# A minibinder against a DUF5069 protein from Rubritalea

A glutamate near the end of the chain stands at the center of this site on a DUF5069 domain-containing protein from Rubritalea. Around it lie a phenylalanine, a tyrosine, a histidine and an aspartate, with a short loop to one side. A helical minibinder of 66 residues covers the patch.

Target sequence: MAENITFPRSSKDEIDELPYFLRMCHKIRLRAVGELHQDYHKNLGKVLDLYTCQLLKIEYASLVEAIVTQGLDDQGALDWAYENGVKPESPQKDWWCSFARNLGFRDHLSERLADRKKTAGLAHRNDICSFFDFMDAEEGR

Starting binder: HGKRYAELSEEEREDVRRIIREIFRKAKAAGKPPRVARDKSREVLHKKYPGLTDDDIDQAIGEANQ

Folding the sequences together gives this model.
Amino acid sequence: MAENITFPRSSKDEIDELPYFLRMCHKIRLRAVGELHQDYHKNLGKVLDLYTCQLLKIEYASLVEAIVTQGLDDQGALDWAYENGVKPESPQKDWWCSFARNLGFRDHLSERLADRKKTAGLAHRNDICSFFDFMDAEEGR
Amino acid sequence: HGKRYAELSEEEREDVRRIIREIFRKAKAAGKPPRVARDKSREVLHKKYPGLTDDDIDQAIGEANQ
């Protein structure tokens, strides 16, 4: 039985102390080769993808084009983002990282996180307090 | 074609929830992540109840797992 799903890497994985960017790039590469599970397609460029691009002051579509046409690896994609947008610095970088790590905890998305936990069969998991936790749990991390 | 989840009888909805609980139990016993159990639930239930949408099945998962 082919019950395997190729999951994007964890949102918690960091490059240059930024969470999520590696997951965003991995989703881009998986989509480009037709290996990204269909459930991830509707949110591409939205939510945390969008928030990451806003931090870096880039457009998601431009990052996709750069990664795909230039074959950029993770460091190459980050270098491209810094050259075409901004390299975030403290304290705004620190505030953004805290926001991203805690998304879904006592904020405007808390009800959505609760709903997503319910429909994923994880409503009993009180240790899932953020979308980062949720994505890891749903994907078996 | 086929019935949406709200259009199923209560007996049919309970059958849906029972199928989901079994799939999730088996997936957990096999060490598979919840995302795989959700995919399996959609696969099985689309065959048995072809009118159910993915949103319907997600709702039923929420009901089955309390």

All structures here are computed, and every change in binding is a prediction drawn from them, not a measurement. Each step edits the parent, meaning the best design so far. Edited residues belong to the binder, and the residues they touch belong to the target.

## Helix 2 and the target's Glu138

The first step puts tryptophan in place of Pro34 and lysine in place of Arg35. Pro34 rests against Leu122 and Glu138. Arg35 lies against Phe7 and Tyr40, forms salt bridges with the target's Asp39 and Glu138, and shares a backbone hydrogen bond with Glu138. The variant is predicted to bind far more weakly than the parent. It finds no reliable placement, so the cause is uncertain, and both edits are dropped.

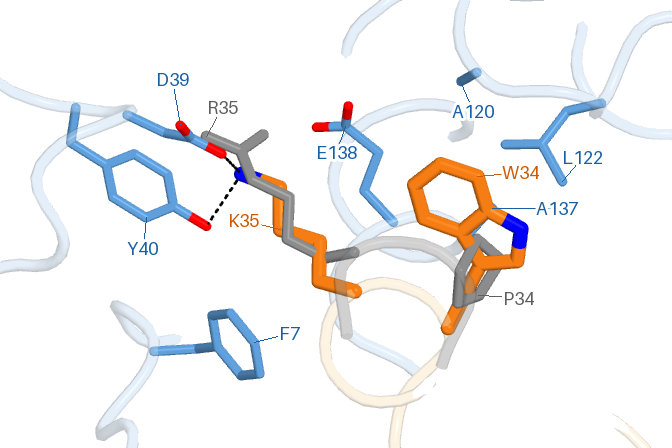
Trp34 and Lys35 near the target's Phe7, Leu122 and Glu138, with old side chains gray, new ones orange and target residues blue. Each close-up shows one of several predicted models, with close polar atoms joined by dashes; only those that persist from model to model count as bonds in the text.

Next comes leucine in place of Arg35, whose charge sits near the target's Arg116 as well as its two acidic partners. The edit is predicted to be about neutral for binding and is not kept. Leucine retains the backbone bond and touches Ile5, Phe7, His37, Tyr40 and Glu138. Added packing and relief from repulsion may offset the lost salt bridges.

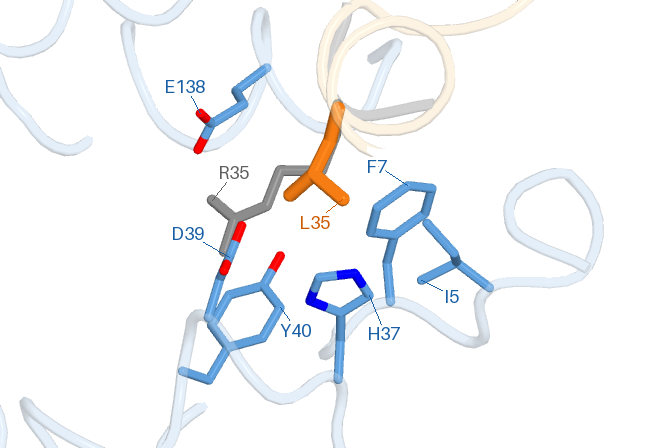
Leucine in place of Arg35, with the target's Ile5, Phe7, His37, Tyr40 and Glu138.

Farther along the helix, tyrosine goes in place of Lys40, which has no consistent partner, and asparagine in place of Arg42, which pairs with the target's Asp39. Together they lower predicted affinity, and the parent stands. The complex cannot be modelled with confidence. Losing the salt bridge is a plausible cause, but the tyrosine may contribute.

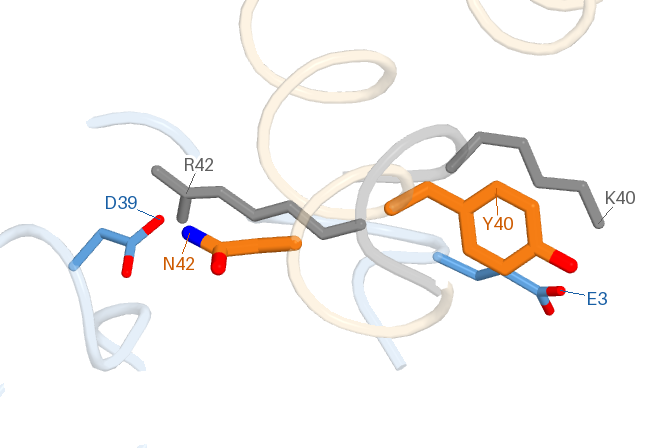
Tyr40 and Asn42 of the binder, with the target's Glu3 and Asp39.

Phenylalanine in place of Pro34 alters only the residue that meets Leu122 and Glu138. Should it be adopted, the target is expected to be held far more weakly, so proline stays. Again no dependable arrangement emerges. A large ring probably fits badly here, and proline may also help to start the helix. Either explanation would apply to the earlier tryptophan.

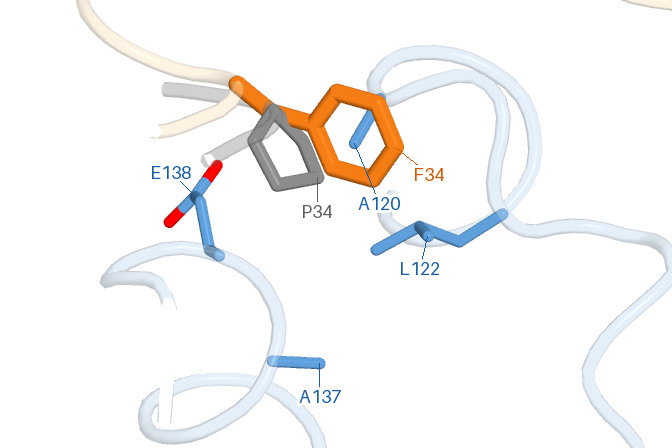
Phenylalanine in place of Pro34, with the target's Ala120, Leu122, Ala137 and Glu138.

## Helix 3 and the target's Thr119 to Gly121

This step puts valine in place of Ile61, which leans on Thr119, and threonine in place of Asn65, which lies against Gly121. Predicted binding strengthens, and the variant becomes the parent. Val61 only grazes Lys118 through Gly121, while Thr65 keeps the Gly121 contact. Compact side chains may let this edge settle better, though the contacts show no clear gain and neither edit is tested alone.

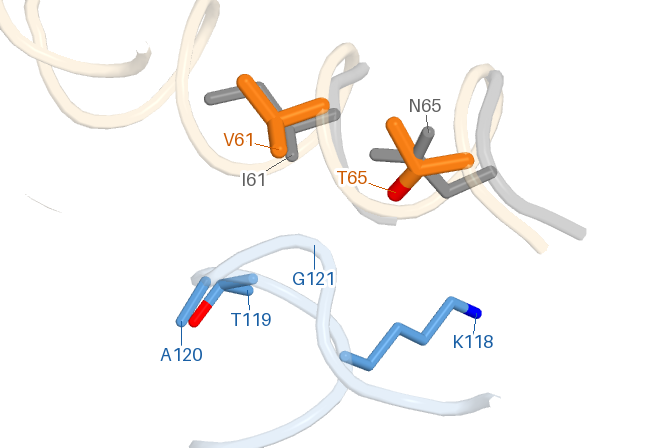
Val61 and Thr65, with the target's Lys118, Thr119, Ala120 and Gly121.

## The center of the site and its flanks

Leucine in place of Arg35 is tried on the new parent, where arginine still bridges the target's Asp39 and Glu138. The two designs are predicted to bind about the same, and arginine remains. Leucine keeps the backbone bond and meets Phe7, His37 and Glu138, but neither Ile5 nor Tyr40. Once more, the charge appears dispensable.

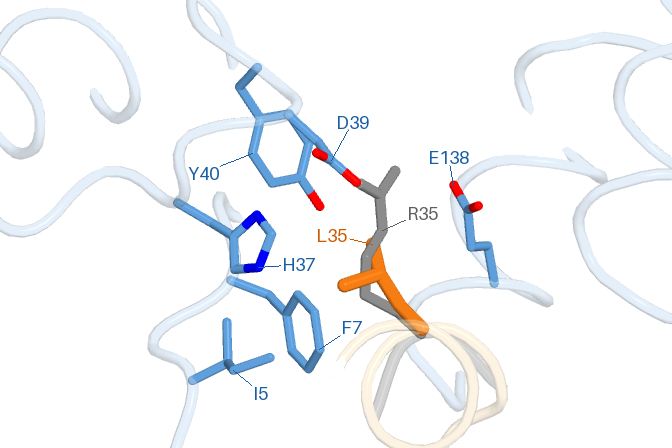
Leucine in place of Arg35, with the target's Phe7, His37, Asp39 and Glu138.

Leucine in place of Phe24, on helix 1, comes with asparagine in place of Arg38. Phe24 skims Ala120 and Gly121, and Arg38 forms salt bridges with the target's Asp39 and Glu138. The pair is computed to be roughly neutral and is set aside. Leu24 has no lasting contact, and Asn38 just reaches Thr119 and Ala120. Elsewhere, the binder's Val36 gains Phe7 while Arg35 loses Tyr40. Neither replaced side chain seems essential.

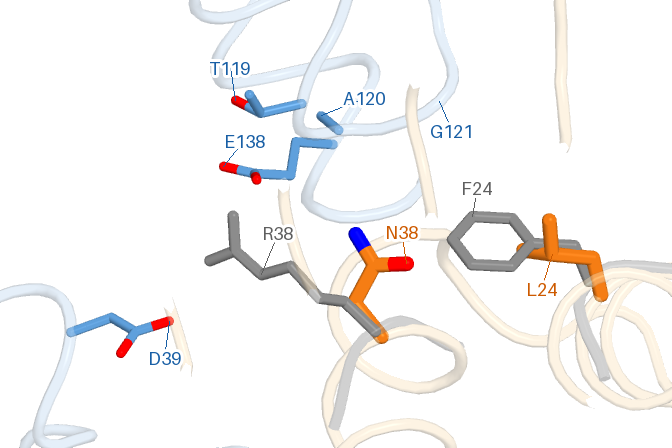
Leu24 and Asn38, with the target's Asp39, Thr119, Ala120, Gly121 and Glu138.

The next step puts lysine in place of Arg42, a partner of the target's Asp39, and tryptophan in place of Gly62, which brushes Lys118 and Thr119. Against the parent, predicted affinity falls sharply, and both are discarded. The binder has no trustworthy position. Since lysine preserves the charge, crowding by tryptophan is the likelier cause, though this is unproven.

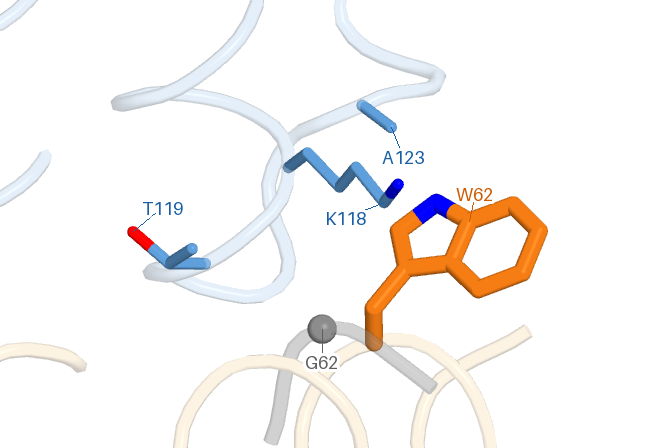
Tryptophan in place of Gly62, with the target's Lys118, Thr119 and Ala123.

Methionine in place of Arg35 changes the residue spanning Phe7, Tyr40 and the two target acids. With it, the target is expected to be held more tightly, and the variant becomes the parent. Met35 keeps the backbone bond and fits against the target's Ile5, Phe7, His37, Asp39, Tyr40 and Glu138. The binder's Asp39 also gains Ala2, although Arg38 now lies near the target's Arg116. A flexible, unbranched, nonpolar chain probably fills this surface better than leucine, without arginine's charge.

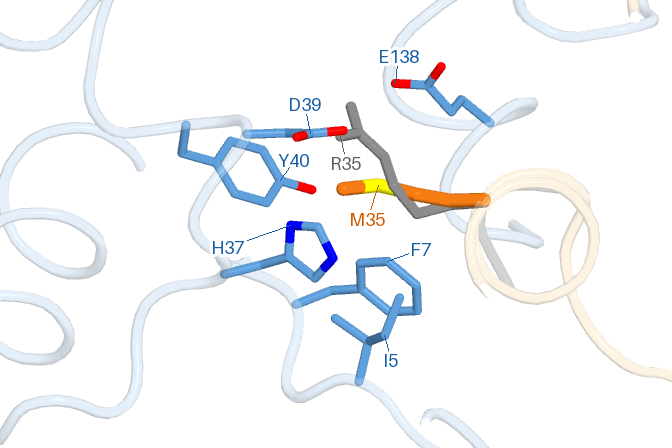
Methionine in place of Arg35, with the target's Ile5, Phe7, His37, Asp39, Tyr40 and Glu138.

Arginine then returns in place of the broadly packed Met35, with histidine in place of Arg38, now paired with the target's Asp39. Modelled binding weakens greatly, and the parent is retained. Arg35 recovers its salt bridges but lacks methionine's contacts with Ile5, His37 and Tyr40. His38 hydrogen bonds to the Thr119 backbone. Lost packing probably explains part of the drop, and histidine's share is unknown.

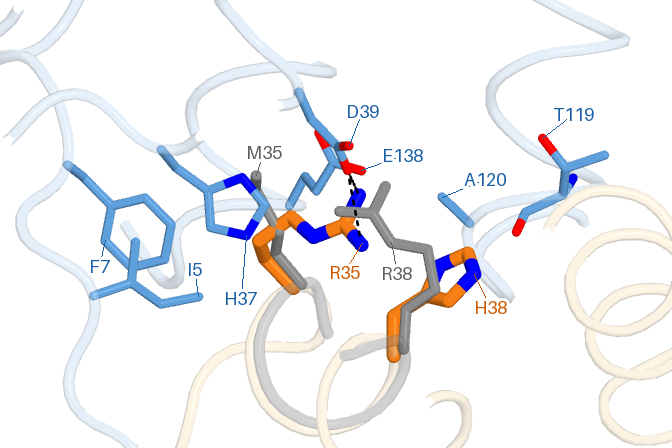
Arg35 and His38, with the target's Ile5, Phe7, His37, Asp39, Thr119 and Glu138.

## The rim by the target's N terminus and His37

Here glutamate goes in place of the binder's Asp39, which touches Ala2 and hydrogen bonds to His37, and tyrosine in place of Gly62, beside Lys118 and Thr119. The variant is predicted to bind much more weakly and is dropped. Glu39 keeps His37 but loses Ala2, Tyr62 presses on Lys118, and Met35 loses Ile5. As with tryptophan, a ring at position 62 may displace the binder, but the glutamate could also matter.

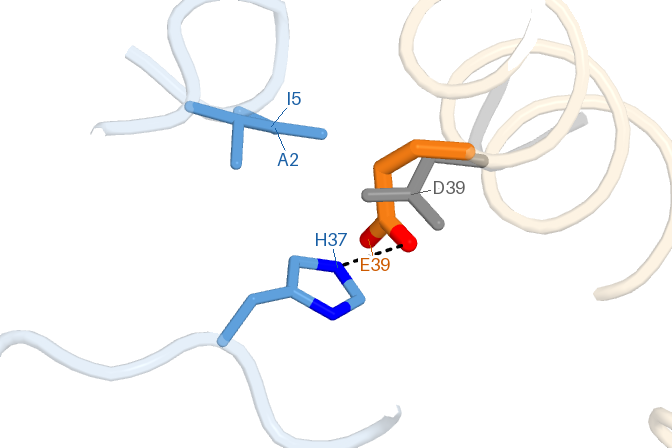
Glutamate in place of the binder's Asp39, with the target's Ala2, Ile5 and His37.

Arginine in place of Lys40 accompanies methionine in place of Glu43. Both old residues graze Met1, and Glu43 also grazes Ala2. The edits are predicted to be about neutral and are not adopted. Met43 settles against Met1 and Arg40 skims Ala2, while the binder's Asp39 loses Ala2. Trading contacts with a probably mobile chain end seems to gain little.

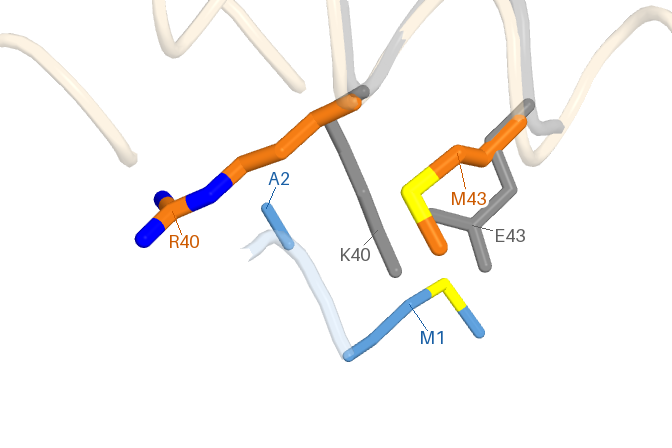
Arg40 and Met43, with the target's Met1 and Ala2.

## Helix 2 and the loop around the target's Ala120

This step puts leucine in place of Met35, in the central patch, and serine in place of Thr65, against Gly121. Predicted affinity falls far below the parent's, so neither is kept. Leu35 retains the backbone bond but gives up the target's Ile5, Asp39 and Tyr40, while Ser65 still meets Gly121. Poorer packing at position 35 fits the earlier steps, though losing threonine's methyl group may add to the cost.

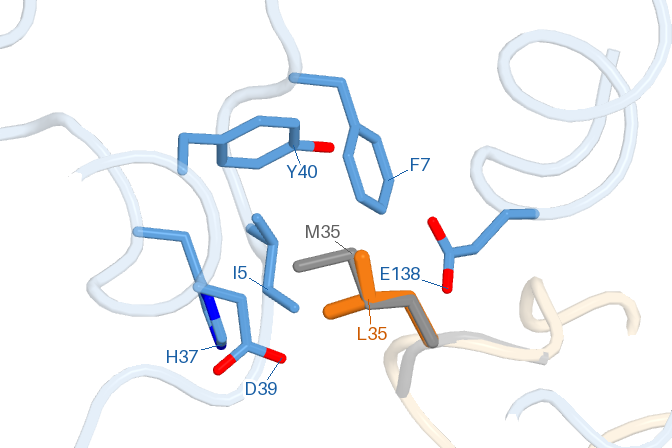
Leucine in place of Met35, with the target's Ile5, Phe7, His37, Asp39, Tyr40 and Glu138.

Asparagine in place of Arg38, by itself, alters a residue lying between the target's Asp39 and Arg116. The target is expected to be held about equally tightly, and the parent continues. Asn38 makes only slight contact with Thr119. Arginine's attraction to one neighbor may be cancelled by repulsion from the other.

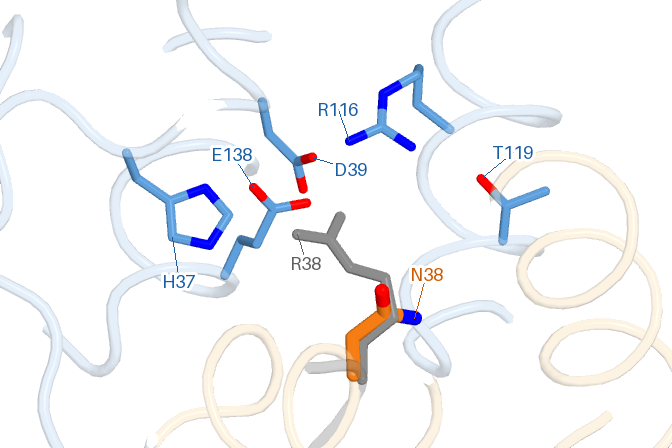
Asparagine in place of Arg38, with the target's Asp39, Arg116, Thr119 and Glu138.

Next, tryptophan goes in place of Phe24, at the edge of Ala120 and Gly121, and glycine in place of Arg38, the partner of the target's Asp39. Predicted binding persists nearly unchanged, and the edits are left behind. Trp24 skims the same residues as phenylalanine, and Gly38 makes no consistent contact. Extra ring area appears to add little, and the salt bridge again seems expendable.

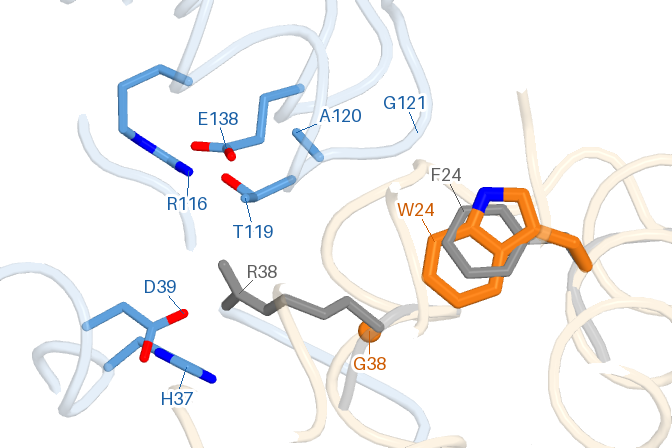
Trp24 and Gly38, with the target's Asp39, Arg116, Ala120 and Gly121.

Alanine in place of Pro33, a loop residue against Phe7, Glu139 and Gly140, comes with tryptophan in place of Arg38, beside the target's Asp39. This variant is computed to bind far more weakly, and the parent stays. Ala33 loses Gly140, and Trp38 only brushes the target's Asp39 and Thr119. A looser loop, an awkward ring or both could be responsible.

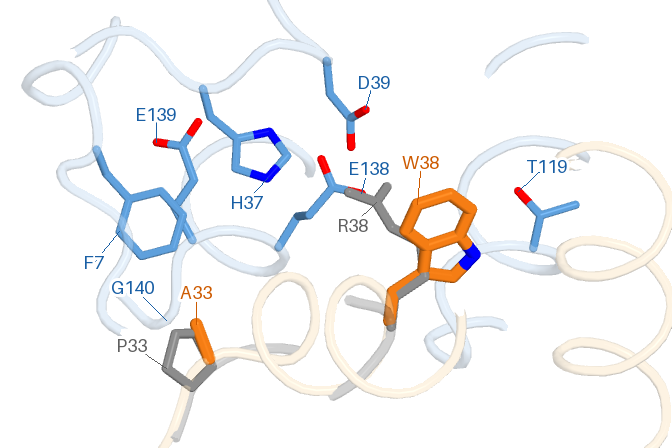
Ala33 and Trp38, with the target's Phe7, Asp39, Thr119, Glu139 and Gly140.

Tyrosine in place of Phe24, which skirts Ala120 and Gly121, is combined with lysine in place of Arg38, between the target's Asp39 and Arg116. The pair is predicted to be favorable for binding and is kept. Tyr24 hydrogen bonds to the backbone of Ala120, and Lys38 to that of Thr119. Both plausibly satisfy exposed polar groups, but their shares cannot be separated. His38 also bonded to Thr119 in a variant predicted to be much weaker, so that bond guarantees nothing.

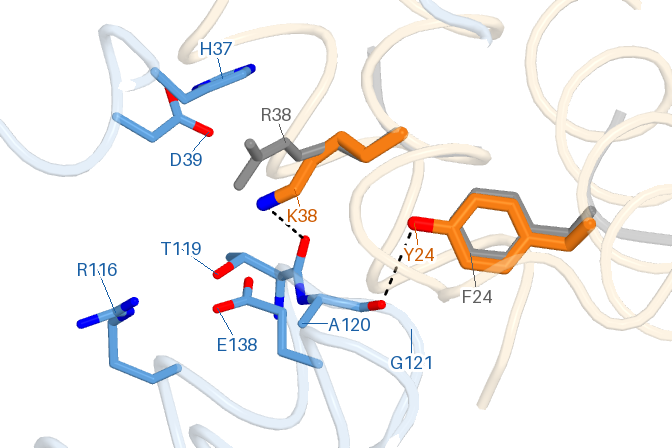
Tyr24 and Lys38, with the target's Asp39, Arg116, Thr119, Ala120 and Gly121.

## What the target wants

The best design carries Tyr24, Met35, Lys38, Val61 and Thr65. Its interface is modelled with confidence, and it is predicted to bind far better than the starting design.

Final binder: HGKRYAELSEEEREDVRRIIREIYRKAKAAGKPPMVAKDKSREVLHKKYPGLTDDDIDQAVGEATQ

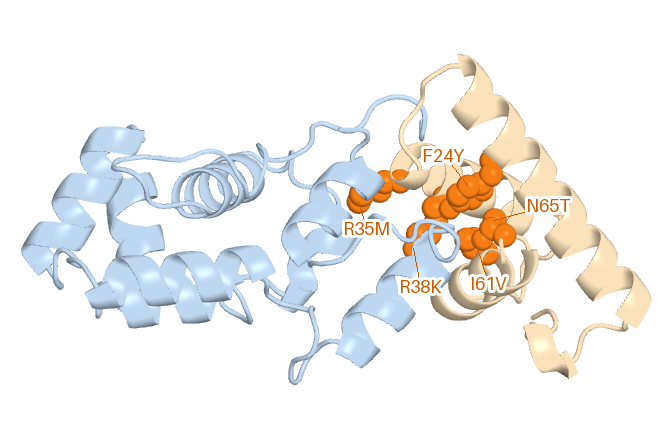
The final complex, with the target pale blue, the binder pale orange and side chains that differ from the start shown as orange spheres.

The predictions favor a long, flexible, nonpolar side chain at binder position 35, covering the target's Ile5, Phe7, His37 and Tyr40 while its backbone bonds to Glu138. Methionine is the one gain traced to a single edit. Beside it, the favored design keeps Pro33 against Phe7 and Pro34 against Leu122. The binder's Asp39 bonds to His37, Arg42 pairs with the target's Asp39, and Asp58 rests on Thr119, though none of these three is tested alone.

Along the target's Thr119 to Gly121, the predictions favor hydrogen bond donors, Tyr24 with Lys38, and the compact pair Val61 and Thr65. They give little reward for salt bridges from positions 35 and 38 or for packing on Met1. They argue against an aromatic ring at position 34 and, less certainly because other edits came along, against rings at positions 38 and 62.